# Side-chain replacements in a minibinder against a Paenibacillus sigma factor

The target was an ECF-type RNA polymerase sigma factor from Paenibacillus.

Target sequence: MDLSEKAELARKGDKQAFVSLIHTIQKSLYVIARSIVKNNEDSADAMQETITKAFTSIHTLKEPAYFKTWIIRILINECNQMNRKKKRVSLLPYDLRKTSYQDEYEQVELFEVIDELDEQLQTIVTLFYIEDMAIKDISKVLEISEGTVKSRLFRARKLLSELMLGEGEDKYELS

Starting binder: MREMLERLSKRIRLYVKEDMDALFKLTFPIRRLISSKPNVTAEEVIKLIEKYIKNPEERKELIKVFKEEWKRYMQ

In silico complex, binder last:
Amino acid sequence: MDLSEKAELARKGDKQAFVSLIHTIQKSLYVIARSIVKNNEDSADAMQETITKAFTSIHTLKEPAYFKTWIIRILINECNQMNRKKKRVSLLPYDLRKTSYQDEYEQVELFEVIDELDEQLQTIVTLFYIEDMAIKDISKVLEISEGTVKSRLFRARKLLSELMLGEGEDKYELS
Amino acid sequence: MREMLERLSKRIRLYVKEDMDALFKLTFPIRRLISSKPNVTAEEVIKLIEKYIKNPEERKELIKVFKEEWKRYMQ
Repeated sequence: MDLSEKAELARKGDKQAFVSLIHTIQKSLYVIARSIVKNNEDSADAMQETITKAFTSIHTLKEPAYFKTWIIRILINECNQMNRKKKRVSLLPYDLRKTSYQDEYEQVELFEVIDELDEQLQTIVTLFYIEDMAIKDISKVLEISEGTVKSRLFRARKLLSELMLGEGEDKYELS
Repeated sequence: MREMLERLSKRIRLYVKEDMDALFKLTFPIRRLISSKPNVTAEEVIKLIEKYIKNPEERKELIKVFKEEWKRYMQ
């Protein structure tokens, strides 16, 4: 049963189909959340809030085929809300909080690269290169123009070349 | 591991003729796959190459390059 079929059942109230949908995409949601909130504990909190809101509002999903884009938008809104609250209420460094998700799903080779990018580039790289999302859909979920998406991808390509091709040692030689 | 991925990425860049989107759309899934479990097989990575590299001659050459780097990495 593919994602769209499960989304149709969940939209009609099938709770088991909804749980199955979440299990299918939770790794993707985590990677995206991590690119926005930068730590494992906040990522898990954003995912939990996202799942709760998705459960109560999946009946509003007009087209089951858009489930992934739809829930990613909810997630991004939750992550942005968390960043705003943290900025206003607490300056406590995240390292003072316990995380365990990192140990199980470390993905060292993946986050080693992502964490080195500017904040606004991390999410776009994650959505475009890792989650294979079309520029039009990225524009929708981030609420920025397609031009801005393309512009950020252009900058990201240069930085990714340095990080993934090892050109940082040779940057004085310019390639 | 890091060095192998770096060398592989450099050789992929040449085969995709500086199409950096093609490069990163292939190399990020490879990094994710390799990080996801300890016993990733060469065949699993080859399936990714076949998925993302559409030109048959480029695909064939890239798989050859990958097998060379994988053999080197596996000792």

All structures and outcomes were computational predictions, not measurements.

## Round 1

M1N and T27Y replaced the binder's Met1, which lay against target Glu109, and Thr27 in helix 2, which grazed target Met164. Predicted affinity fell sharply, and the starting design remained the incumbent. The variant could not be placed reliably; tyrosine may have been too bulky, although either replacement could have been responsible.

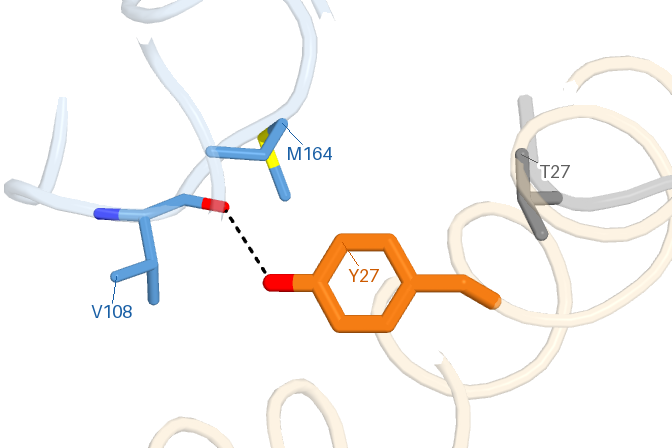
T27Y near target Val108 and Met164, with the old side chain gray, the new one orange and target residues blue. The close-ups each come from a single predicted structure, whose polar contacts are dashed; the text counts only contacts that most of the models share.

## Round 2

E6R altered Glu6 in helix 1, which touched target Leu165 and hydrogen-bonded to the Gly166 backbone. R31L altered Arg31 in helix 2, which touched target Met164 and bonded to the Glu109 backbone. The pair scored below the incumbent. Leu31 met target Glu109, Leu110 and Val113, but Arg6 made only glancing contacts. The new packing probably did not repay the lost hydrogen bonds.

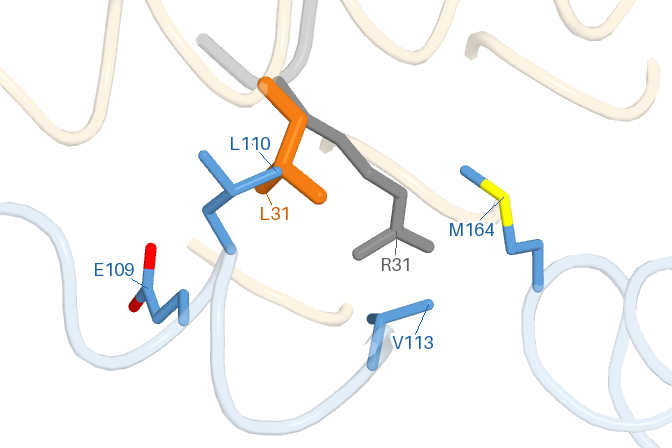
R31L with target Glu109, Leu110, Val113 and Met164.

## Round 3

F24H replaced a helix 2 phenylalanine nestled among target Tyr129, Arg157, Leu160 and Met164. The modelled interface deteriorated. No dependable binding geometry emerged, suggesting that the smaller, more polar ring suited this largely hydrophobic patch poorly.

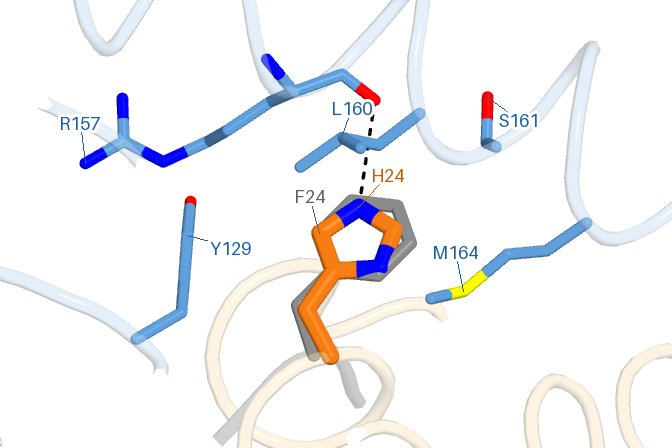
F24H among target Tyr129, Arg157, Leu160 and Met164.

## Round 4

E6K reversed the charge beside target Leu165 and Gly166, while F24L removed the ring between target Tyr129 and Met164. Together they were predicted to weaken binding. The binder shifted, with Lys6 brushing target Gln107 and Val108, and Leu24 meeting target Leu110, Tyr129 and Leu160. Either original residue may have helped hold the helices in position.

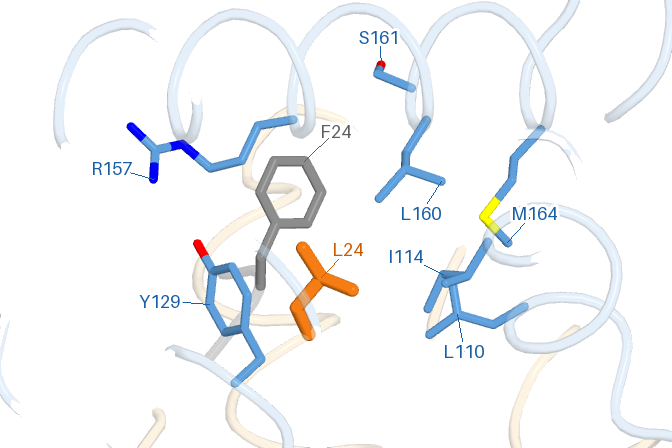
F24L with target Leu110, Tyr129, Leu160 and Met164.

## Round 5

R13V shortened Arg13, which reached from helix 1 to target Leu165. This replacement alone scored far below the incumbent and left the binder's placement uncertain. That contact hardly explained so large a loss; arginine's charge, or valine's poor fit to helices, may have mattered.

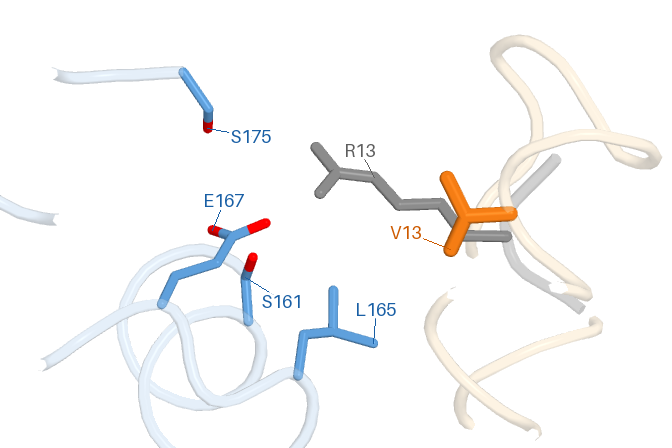
R13V, overlaid on the earlier pose, near target Leu165 and Glu167.

## Round 6

E6L and R13L put leucine at two helix 1 positions that contacted target Leu165. Predicted affinity dropped steeply, with no reliable complex. Since leucine favors helices, the loss of long or charged side chains seemed a likelier cause than helix disruption.

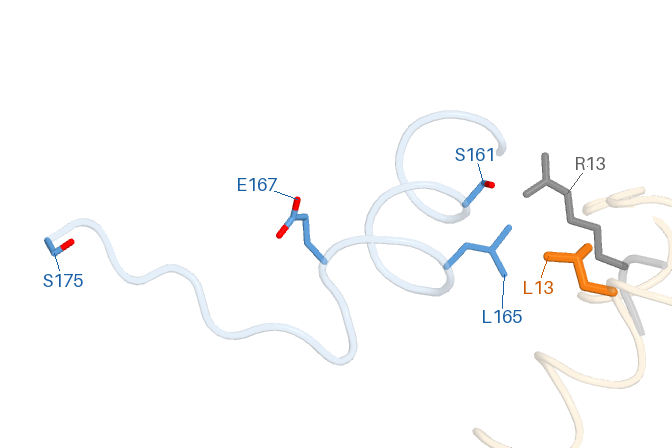
R13L near target Ser161, Leu165 and Glu167.

## Round 7

L23V trimmed a helix 2 residue resting on target Leu165. F28Y added a hydroxyl to Phe28, which was surrounded by target Leu110, Val113, Val125, Tyr129, Ile130, Leu160 and Met164. The modelled interface deteriorated severely and lost its defined arrangement. Burying a hydroxyl in this greasy pocket was plausibly costly, though the valine may have contributed.

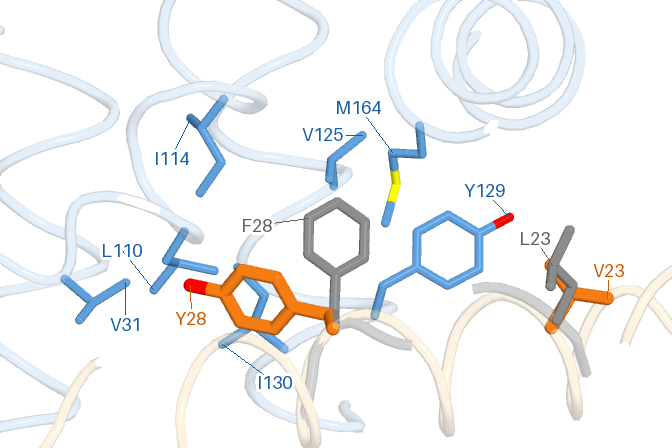
F28Y and L23V, overlaid on the earlier pose, with target Leu110, Val125, Tyr129 and Ile130.

## Round 8

F24Y and F28K changed both binder rings that contacted target Tyr129, Leu160 and Met164. Binding was predicted to weaken greatly. The new contacts could not be trusted, but a charged lysine would be expected to fit badly in the hydrophobic pocket.

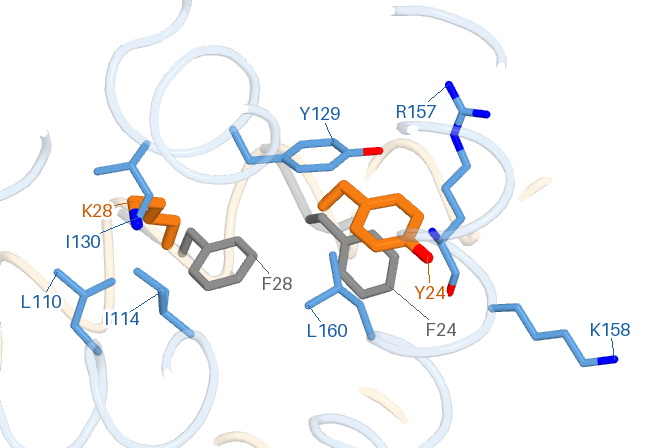
F28K and F24Y, overlaid on the earlier pose, with target Leu110, Tyr129, Arg157 and Leu160.

## Round 9

R2T replaced Arg2, salt-bridged to target Glu112, and S35L replaced Ser35, which touched target Gln107 and hydrogen-bonded to the Glu109 backbone. The variant scored far below the incumbent and docked unconvincingly. Losing the salt bridge or crowding position 35 could each have accounted for this.

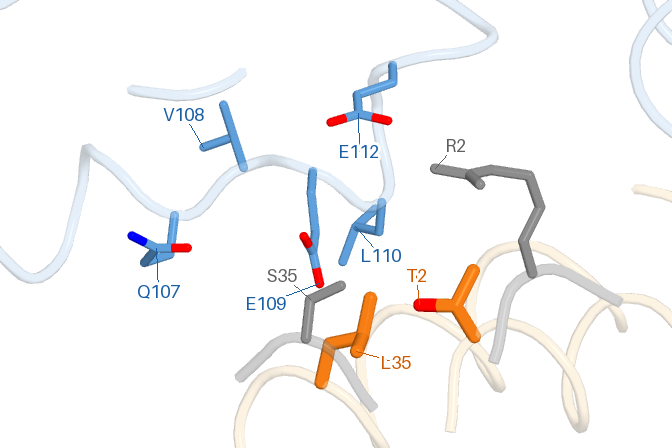
S35L and R2T with target Gln107, Glu109 and Glu112.

## Round 10

M20L and T27L changed helix 2 residues that only skimmed the target, Met20 at Arg157, Ser161 and Leu165, and Thr27 at Met164. Predicted affinity rose, and this variant became the incumbent. Leu20 settled against target Arg157 and Leu27 against Met164. Binder Phe24 gained contact with target Leu165, while Glu6 lost that contact and its hydrogen bond. Closer nonpolar packing around the phenylalanines probably helped, though neither leucine was tested alone.

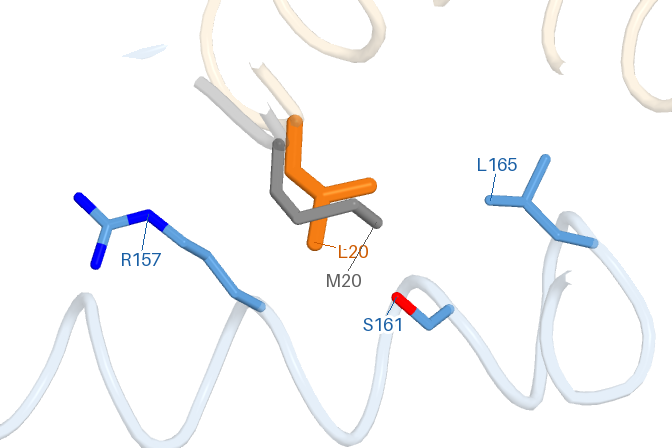
M20L beside target Arg157, Ser161 and Leu165.

## Round 11

L23E and F24L replaced neighbors that both touched target Leu165, with Phe24 also meeting Tyr129, Leu160 and Met164. A large fall in predicted affinity followed, and no trustworthy placement remained. Adding a charge while shrinking the adjacent side chain likely disrupted the hydrophobic face.

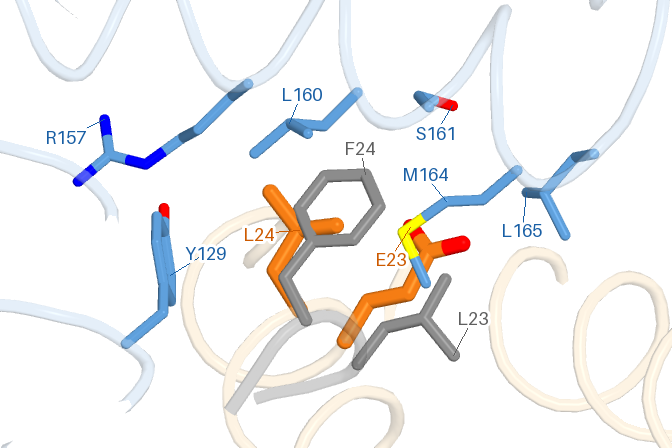
F24L and L23E with target Tyr129, Leu160, Met164 and Leu165.

## Round 12

K10M and R13Y neutralized two basic helix 1 residues that leaned on target Leu165. The modelled interface deteriorated markedly, leaving its geometry unresolved. As in rounds 5 and 6, Arg13 had been removed, consistent with a need for its charge and flexible reach.

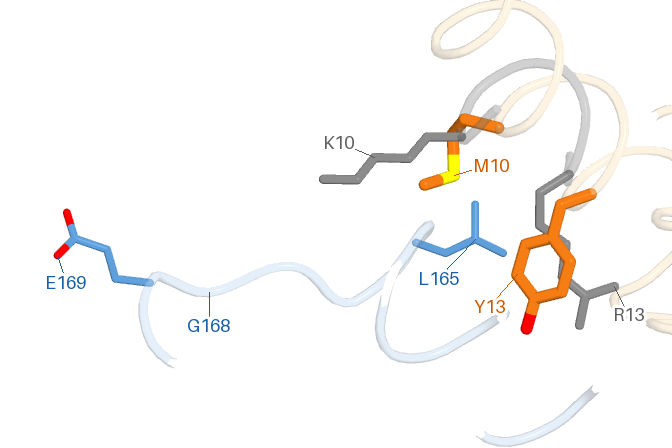
R13Y and K10M near target Leu165, Gly168 and Glu169.

## Round 13

P29A replaced a proline within helix 2 that lightly touched target Tyr129. It scored above the incumbent and was carried forward. Ala29 had no persistent target contact, but binder Phe24, Lys25 and Ile34 gained packing against target Ser161, Asp132 and Glu109, respectively. Binder Arg31 lost contact with target Met164, as did Arg32 with Leu110. The benefit was probably indirect, since alanine can donate the helical backbone hydrogen bond that proline cannot.

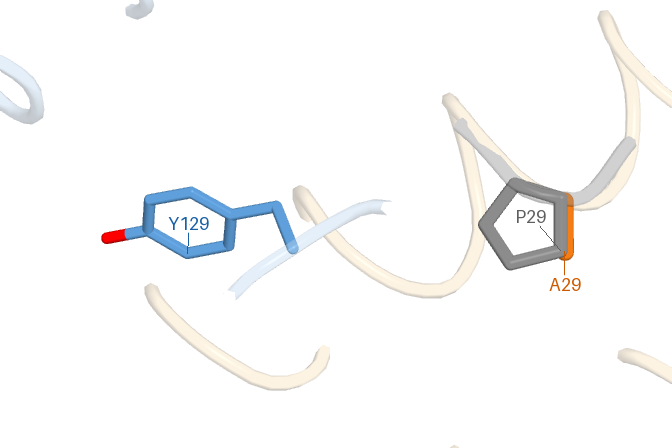
P29A beside target Tyr129.

## Round 14

I12F changed a helix 1 residue without lasting target contact, and S35G removed a side chain at a position that touched target Gln107 and hydrogen-bonded to Glu109. The modelled interface improved, and both were retained. Phe12 still did not engage the target, and Gly35 merely brushed it, but binder Leu5, Lys10 and Arg32 regained contact with target Glu109, Leu165 and Leu110, respectively. Glycine may have allowed closer seating, or phenylalanine may have firmed the binder's fold.

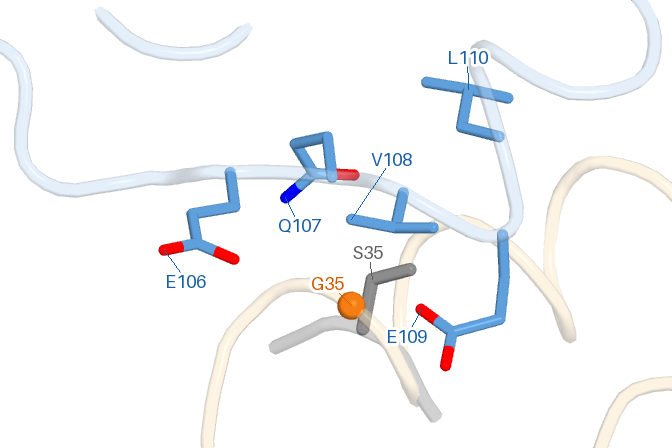
S35G near target Gln107, Glu109 and Leu110.

## Round 15

F24Y added a hydroxyl to the ring contacting target Tyr129, Leu160, Ser161, Met164 and Leu165. R31E reversed the charge of Arg31, which hydrogen-bonded to target Glu109, touched Val113 and paired with Glu112. Predicted affinity fell. Tyr24 kept most of the packing and bonded to the target's Ser161 backbone, while Glu31 met only target Phe111 and Phe28 lost target Leu110 and Val113. Repulsion from the target's glutamates was a plausible cause, although tyrosine's effect was not isolated.

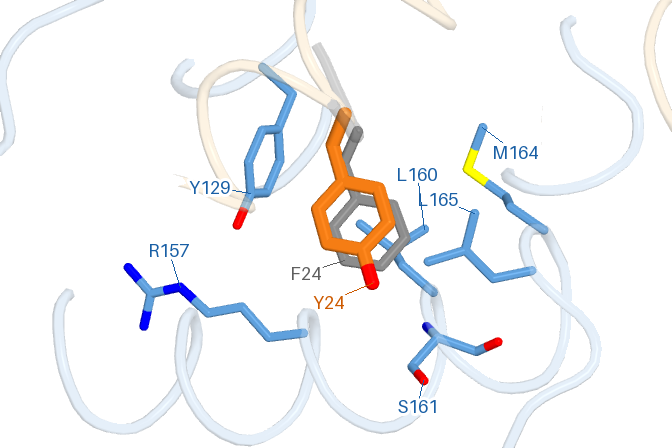
F24Y among target Tyr129, Leu160, Ser161 and Met164.

## Round 16

S9L enlarged a helix 1 serine that grazed target Met164 and Leu165. R32Y replaced Arg32, which touched target Leu110, hydrogen-bonded to the Ile130 backbone and salt-bridged to Glu131. The combination was predicted to weaken binding. Leu9 lay more firmly against the serine's neighbors, and Tyr32 turned to target Lys27 and Gln107, but binder Leu5, Lys10 and Ile34 lost contacts. These losses and that of arginine's polar bonds probably outweighed the gains.

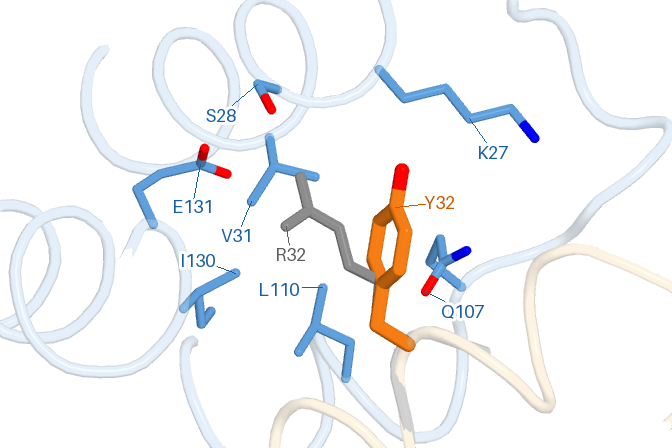
R32Y with target Lys27, Gln107, Ile130 and Glu131.

## Round 17

D21L replaced Asp21 in helix 2, which touched target Phe128, hydrogen-bonded to Tyr129 and salt-bridged to Arg157. K71E altered a helix 4 lysine with no regular target contact. The variant scored far below the incumbent and lacked a credible bound arrangement. Leucine's inability to make aspartate's polar bonds was the likelier explanation, though an effect of K71E could not be excluded.

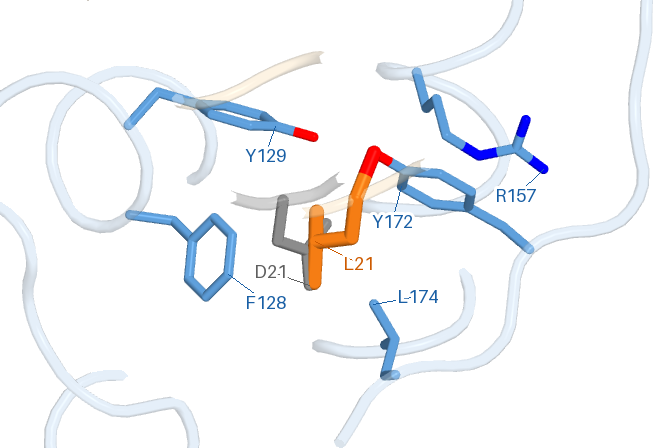
D21L beside target Phe128, Tyr129 and Arg157.

## The best design and what the predictions favored

The round 14 design was best overall. Carrying I12F, M20L, T27L, P29A and S35G, it scored far above the start, with a confidently modelled interface.

Final binder: MREMLERLSKRFRLYVKEDLDALFKLLFAIRRLIGSKPNVTAEEVIKLIEKYIKNPEERKELIKVFKEEWKRYMQ

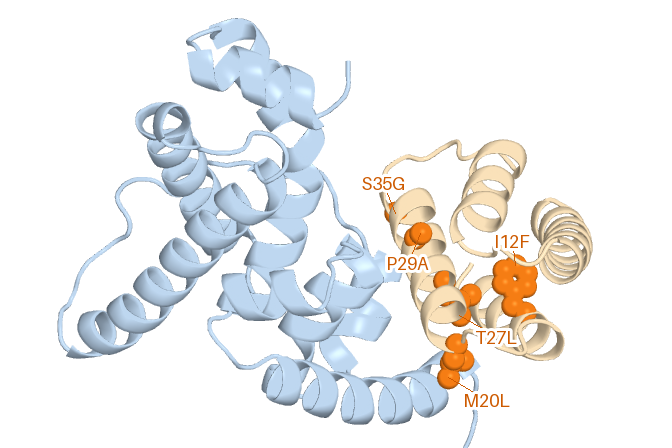
The final complex, with the target pale blue, the binder pale orange and side chains differing from the start as orange spheres.

The predictions favored a hydrophobic center on binder helix 2, with Phe24 and Phe28 against target Tyr129, Leu160 and Met164, flanked by leucines at 20, 23 and 27. Complementary charges ringed it: binder Asp21 paired with target Arg157, Lys25 with Asp132, Arg31 with Glu112 and Arg32 with Glu131. From helix 1, Lys10 and Arg13 covered target Leu165, and Arg13 also formed a salt bridge with Glu167.

Although most evidence came from paired replacements, the predictions also favored alanine over proline at 29 and a very small residue at 35. They disfavored making the central rings smaller or more polar, introducing charge into the hydrophobic face, and trading the surrounding charges for hydrophobic or oppositely charged side chains.